Designing a minibinder against a bacterial glyoxalase-like domain-containing protein

The starting design was a minibinder of 72 residues, with a helix followed by three strands. It could not be placed with confidence on its target, a bacterial glyoxalase-like domain-containing protein. All structures and binding effects described here were computed, and none was measured at the bench.

Target sequence: MKLHGAILFVKDLDRMASFYGETLGLPALPASCTTSWPSFEAGFGLHAIPPHIADEIEITNPPRIREETPIKLIFTVTDLAGEVSRLQAAGVQLELKPWGAADGIDPEGNVFQLVGV

Starting binder sequence: MDLSNLTVDQAFELFRDAVRAARARRAQGKPAFVAMLGFMAREGDRRVTSVLQYYDENDRKVTLVLPFDLDS

Backbone model:
Amino acid sequence: MKLHGAILFVKDLDRMASFYGETLGLPALPASCTTSWPSFEAGFGLHAIPPHIADEIEITNPPRIREETPIKLIFTVTDLAGEVSRLQAAGVQLELKPWGAADGIDPEGNVFQLVGV
Amino acid sequence: MDLSNLTVDQAFELFRDAVRAARARRAQGKPAFVAMLGFMAREGDRRVTSVLQYYDENDRKVTLVLPFDLDS
């Protein structure tokens, strides 16, 4: 068995796809007729929460951090300090750590980590 | 409910129940959260194994493992 992918279930699919694809710069997979959700390299995808459930979810501004989740997505970058600088200038909540990682918060409060190659 | 044989609708109904519980707990000033993340084991397979975590009515952190087919 191999891990093929992970899907994050999100309230605002367009906003979250723009964040991961455009703001973070994750390479999007080519357009395909075989998937109904935005997908990125290394098997990461976003799937909409059905509206009748999503309408009951409150996303605050700034979003509440979901620190208690047992799962954190980790993305690799070639220039960690440069990417942290760029993303902070774009308004991303992100903190570079002395040991070579950066923890950040996406628009819906999910925690992610950037690590250098 | 049989957690080993969920439809996608049943999986999201459990997620909705957790969302409602978190809202009720926040209204009472209690710690609350909900998160759901799915993992796929095979390429091209729309079957996911999702982890749903929340605080229940007894203030216990509950973790449910919810296998379902995204197309079901």
């Amino acid at each position: 068995m191999k891990l093929h992918g992970a899907i994050l279930f999100v309230k605002d699919l367009d906003r979250m796809a723009s964040f991961y694809g455009e703001t973070l710069g994750l390479p999007a997979l080519p357009a395909s007729c075989t998937t109904s959700w935005p997908s990125f390299e290394a098997g990461f995808g976003l799937h909409a929460i059905p509206p009748h459930i999503a309408d009951e979810i409150e996303i605050t501004n700034p979003p509440r951090i979901r620190e208690e989740t047992p799962i954190k997505l980790i993305f690799t970058v070639t220039d960690l300090a440069g990417e942290v600088s760029r993303l902070q200038a774009a308004g991303v909540q992100l903190e570079l750590k002395p040991w070579g990682a950066a923890d950040g918060i996406d628009p819906e409060g999910n925690v992610f980590q950037l690590v250098g190659v | 409910m049989d957690l080993s044989n969920l439809t996608v609708d049943q999986a999201f109904e459990l997620f909705r129940d957790a969302v409602r519980a978190a809202r009720a707990r926040r209204a009472q000033g209690k710690p609350a959260f909900v998160a759901m993340l799915g993992f796929m084991a095979r390429e091209g397979d729309r079957r996911v194994t999702s982890v749903l975590q929340y605080y229940d009515e007894n203030d216990r952190k509950v973790t449910l493992v919810l296998p379902f087919d995204l197309d079901s």

Each variant was built on the best design so far and compared with it. Residues belong to the binder unless marked as the target's.

R16L+V51F+K61R was predicted to make the binder less potent at binding the target. It removed a charge from the helix, enlarged a hydrophobic side chain on the second strand and exchanged basic residues on the third. Neither design had a reliable placement, so contacts could not explain the result, and the starting design stayed.

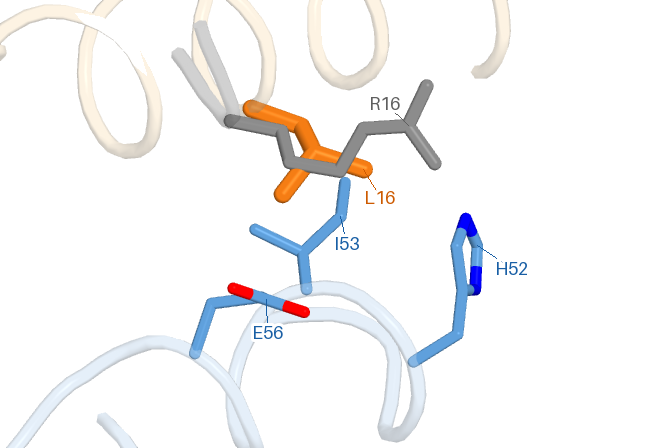
R16L near target H52, I53 and E56, with the old side chain in gray, the new one in orange and target residues in blue. These views use one predicted model apiece and draw its polar contacts as dashes; some don't hold up in repeat predictions, and the text doesn't count them.

In the A41P+K61R variant, modelled recognition of the target was poorer. Proline would restrict the loop after the first strand, and arginine kept the third strand's positive charge, but there was still no dependable interface to inspect. The pair was dropped.

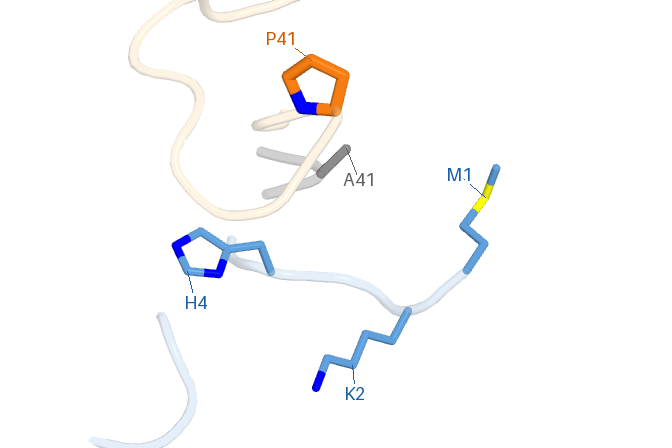
A41P near target M1, K2 and H4.

V8E+D45S helped predicted binding and was carried forward. The binder now took up a defined position, although neither E8 in the helix nor S45 in a loop touched the target consistently. Moving a negative charge from loop to helix may have acted indirectly, but the contacts did not show how.

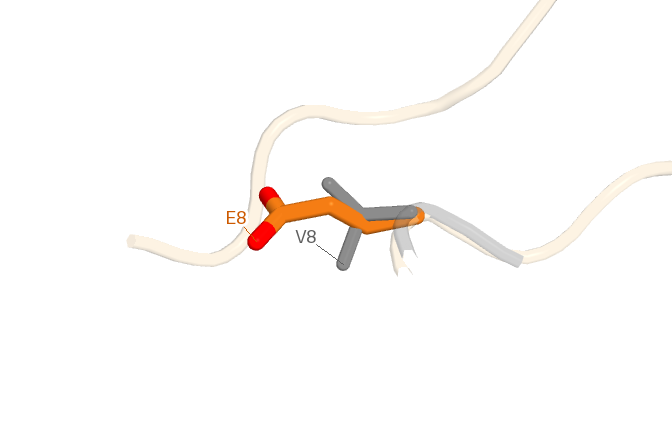
V8E, with no target residue close enough to be drawn.

L37M+K61R+D71N made for a more potent binder in the prediction, and all three were kept. On the first strand, L37 had rested against target L8 and I71, and the longer, flexible methionine also reached target L73. R61 preserved the lysine's salt bridge to target E68 while adding packing and a hydrogen bond to that residue's backbone, as arginine's broad guanidinium group allows. Loop position 71 made no lasting contact either way. Elsewhere, R16 gained a salt bridge to target E56, and R46 left target W37.

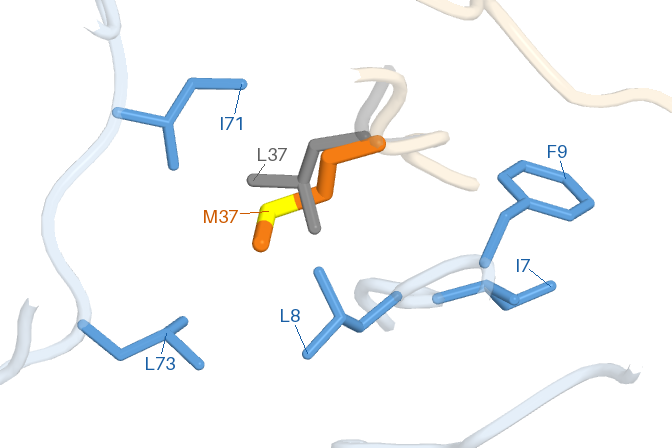
L37M among target I7, L8, F9, I71 and L73.

With M40L+Y55L, computed recognition was far poorer, and the variant was discarded. Loop residue M40 had lain against target I7 and W37, its backbone hydrogen-bonded to those of target H4 and G5. Y55, on the second strand, had hydrogen-bonded to target E68. Afterwards the binder could not be placed reliably. Leucine lacks tyrosine's hydroxyl and branches where methionine does not, so either change could have been responsible.

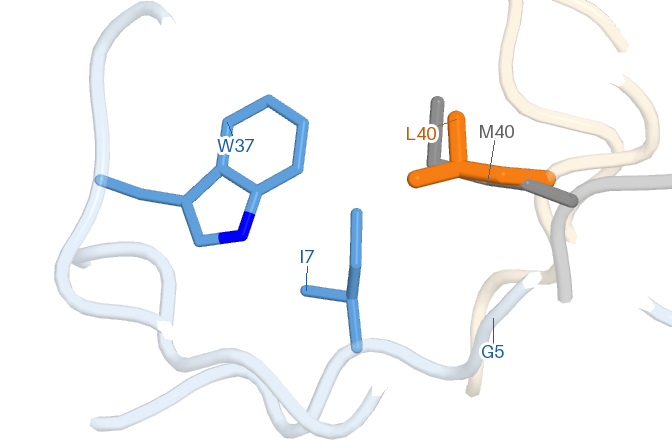
M40L beside target G5, I7 and W37.

For this binder, R16L+A35S+Q53A helped predicted binding, giving a new best design so far. L16 gave up the arginine's salt bridge to target E56 and its contact with target H52, and lay against target I53 and E56. On the first strand, S35 turned a glancing contact into a hydrogen bond to target T69, while on the second, A53 still met target P70. R46 regained target W37 as M40 lost it. The salt bridge from position 16 thus seemed dispensable, at least in this company.

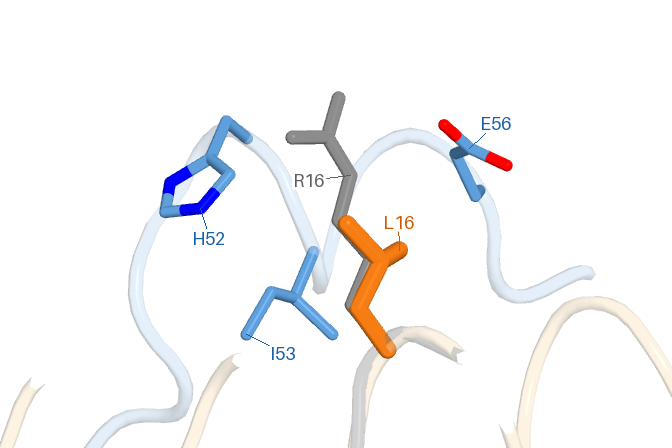
R16L beside target H52, I53 and E56.

F15L+F33L+A41P+R42P raised the expected binding potency and was adopted. L15 kept the helix against target I49 and I53, and loop position 33 switched from target E68 to target R66. Where A41 had only grazed target H4, P41 made a backbone hydrogen bond to it and packed against target W37. Position 42 stayed peripheral.

New hydrogen bonds also joined R23 to the backbone of target E56, the V34 backbone to target R66, and the M36 backbone to that of target F9. Meanwhile S35 lost its bond to target T69, and F39 eased off target A6 and I71. The prolines may have set the loop in a useful shape, though A41P had earlier been part of a losing pair.

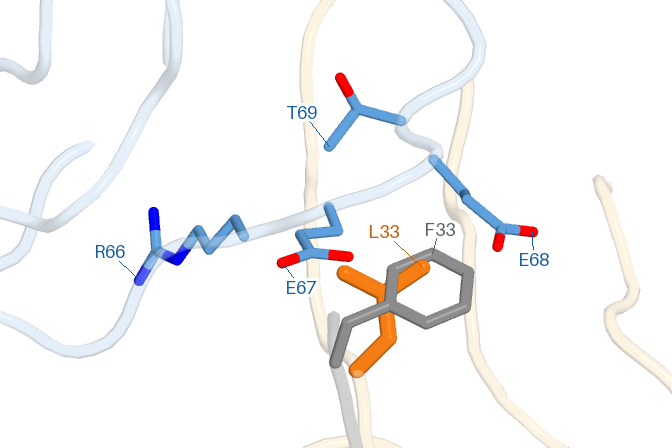
F33L near target R66, E67, E68 and T69.

In the M37L+P41A+T63V+N71D variant, predicted recognition was much poorer, and nothing was kept. L37 had the same partners as the methionine, V63 on the third strand met target P70 as threonine had, and position 71 remained uninvolved. A41, however, lost proline's contacts with target H4 and W37 and lay against target M1. M40 also left target F44, V51 left target P70, and R23 lost its hydrogen bond to target E56. A loosened loop was a plausible cause, though not an isolated one.

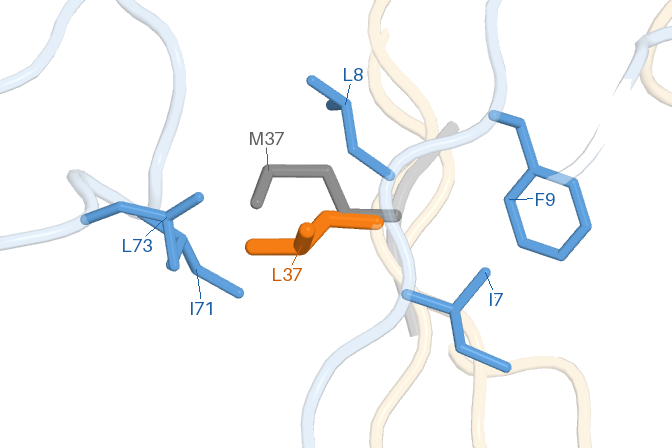
M37L among target I7, L8, F9, I71 and L73.

L33Y+P41T greatly hindered modelled binding and was set aside. Y33 lay against target E68 instead of target R66, as the earlier phenylalanine had. T41 only brushed the target's N-terminal residues, without proline's hydrogen bond or its contact with target W37. Helix residue R26 left target R64, and the links from M40 to target F44 and from R23 to the target E56 backbone went again. That repetition suggested that P41 helped position the wider interface.

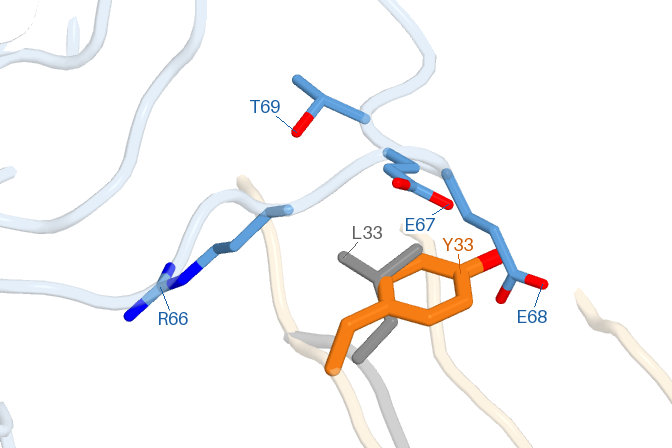
L33Y near target R66, E67, E68 and T69.

M37L+M40D+R61K was predicted to leave the binder far less potent and was rejected. No trustworthy placement remained. M40 had been nestled against target H4, G5 and F44, where a short, charged aspartate would probably be costly to bury. The two reversions may have added to the damage near target L73 and E68.

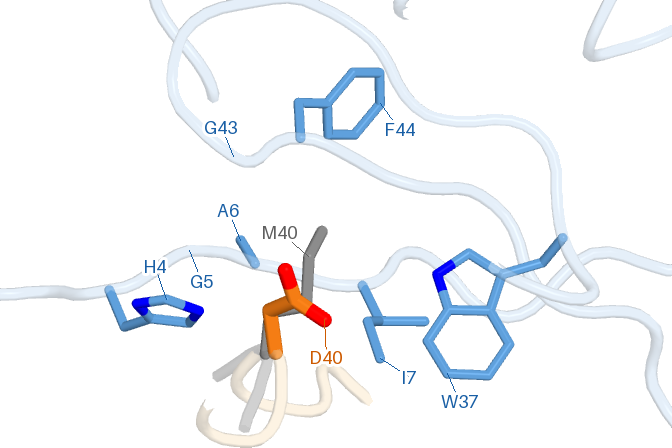
M40D with target H4, G5, I7, W37 and F44 among its neighbours.

With E13A+R20E, computed recognition fell sharply, so these helix substitutions were dropped. E13 had only skimmed target H52, and alanine made no stable contact. R20 had packed against target E56 and formed a salt bridge with it, and glutamate did neither. Putting an acid opposite an acid was the likelier problem, and contacts with target R64 and R66 were lost as well.

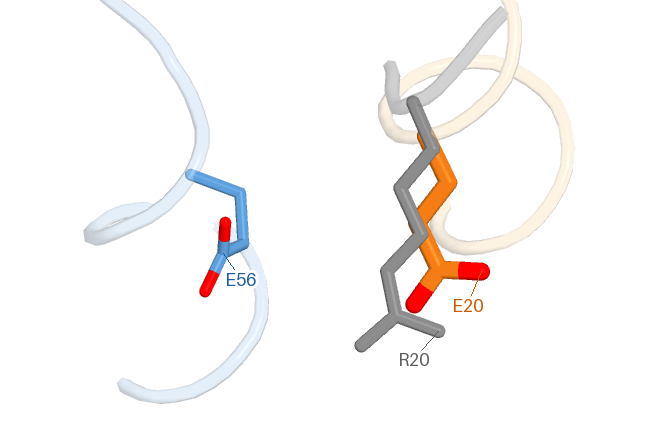
R20E near target E56.

V19P+L33P severely hindered predicted binding and was not retained. V19 had sat against target E56 and I57, and L33 against target R66, but the variant had no dependable placement. Proline lacks the amide hydrogen that a helix needs, so P19 probably distorted the binding helix, although the loop substitution may have contributed.

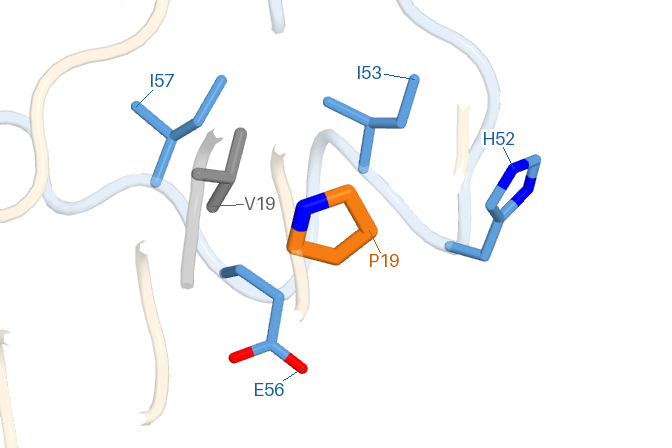
V19P beside target H52, I53, E56 and I57.

E43P+V51F made the binder more potent in the prediction and was carried forward. In the loop, P43 settled against target H4, which glutamate had scarcely reached. On the second strand, F51 met target P70 and I71 as valine had, presumably covering more of that hydrophobic patch. M37 shifted from target L73 to target T69 and P70, and S35 gained packing against target T69. T63 left target P70, and S72 lost a backbone hydrogen bond to target H47. V51F, R16L and K61R had now all been accepted despite losing together at the outset, which suggested that their value depended on the surrounding sequence.

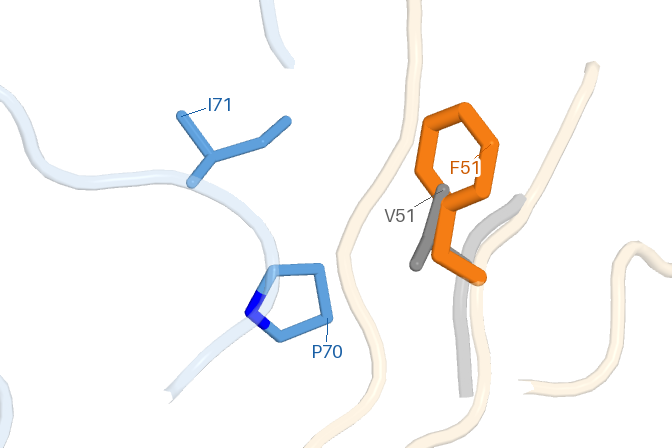
V51F beside target P70 and I71.

In the R23H+F51D+S72T variant, expected recognition was far poorer, and it was discarded. The binder no longer had a defined position. Histidine, shorter and mostly neutral, was unlikely to reproduce R23's salt bridge and hydrogen bond to target E56, while aspartate put a charge where F51 had covered target P70 and I71. The terminal S72 had hydrogen-bonded to target S36 and H47, and the effect of adding a methyl there could not be separated out.

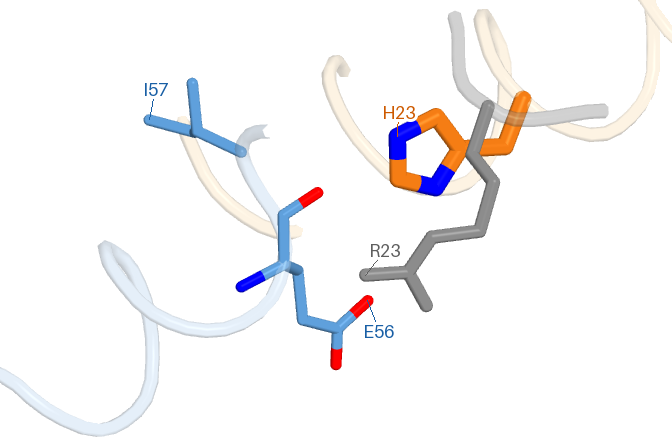
R23H near target E56 and I57.

F12I+R20H strongly hindered modelled binding and was rejected. In the helix, F12 had fitted against target F9, P50 and I53, and R20 had paired with target E56. The variant could not be placed with confidence, perhaps because it gave up an aromatic anchor and a charge pair at once.

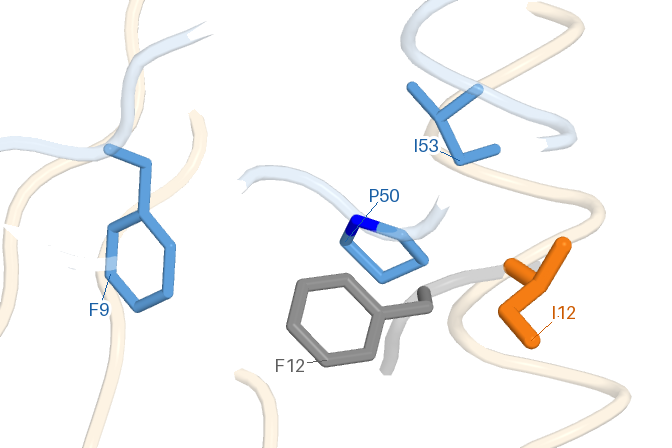
F12I among target F9, P50 and I53.

P43F+F51L was predicted to make the binder much less potent and was not kept. F43 made only a marginal contact with target H4, against which proline had packed. L51 still met target P70 and I71, but M37 withdrew from target T69 and P70 as T63 returned to the latter. These modest shifts did not fully explain so large a drop.

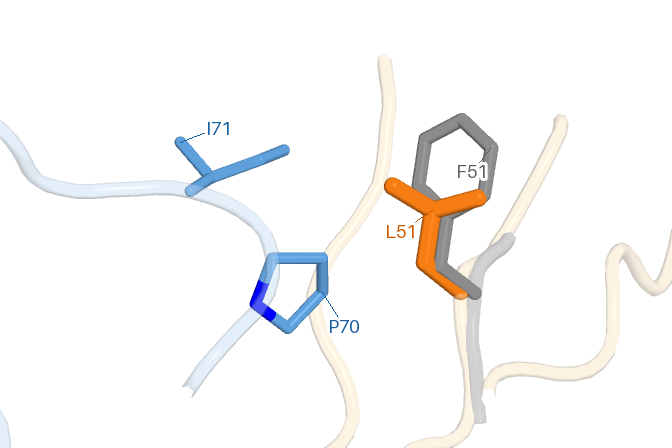
F51L beside target P70 and I71.

With L15H+F39L+P42R, computed recognition was far poorer, and the best design so far stood. No reliable placement was found. Histidine brought polarity where L15 had met target I49 and I53, a likely mismatch. F39 on the first strand and P42 in the loop had touched the target only lightly, but may have supported the binder's own shape.

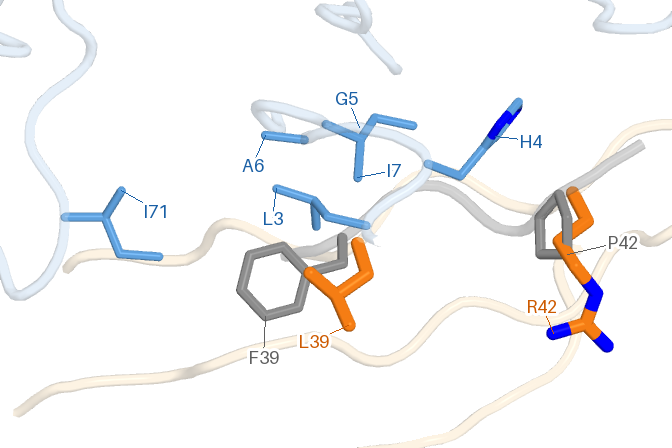
F39L and P42R near target L3, H4, G5, A6, I7 and I71.

The best design overall was the one produced by E43P+V51F, and it was predicted to bind far better than the start, with a confidently modelled interface. In full, it carried V8E+F15L+R16L+F33L+A35S+L37M+A41P+R42P+E43P+D45S+V51F+Q53A+K61R+D71N.

Final binder sequence: MDLSNLTEDQAFELLLDAVRAARARRAQGKPALVSMMGFMPPPGSRRVTSFLAYYDENDRRVTLVLPFDLNS

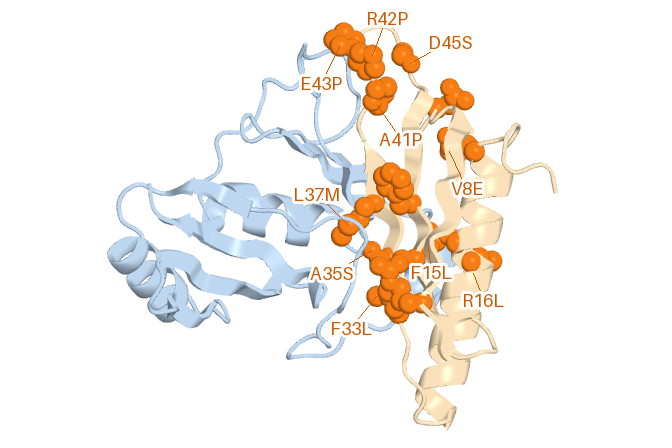
The whole final complex, with the target in pale blue, the binder in pale orange and side chains that differ from the start as orange spheres.

Because substitutions always came in groups, the preferences at single positions remain inferences. The predictions favored a helix presenting hydrophobic F12, L15, L16 and V19 to the patch formed by target F9, I49, P50, I53 and I57, with R20 and R23 pairing with target E56. They also favored backbone hydrogen bonds from M36, G38 and M40 to target F9, I7 and G5, respectively, with flexible, nonpolar methionines at 37 and 40. Prolines at 41 to 43 suited the loop beside target H4 and W37. Leucine at 33 against target R66, phenylalanine at 51 over target P70 and I71, and arginine at 61 against target E68 extended the surface, while L70 and S72 in the tail reached target H47.

The predictions disfavored variants that put charged or polar side chains at 15, 40 or 51, shrank the aromatics at 12 or 51, replaced the arginines at 20 or 23, removed the loop prolines once established, or placed a proline within the helix.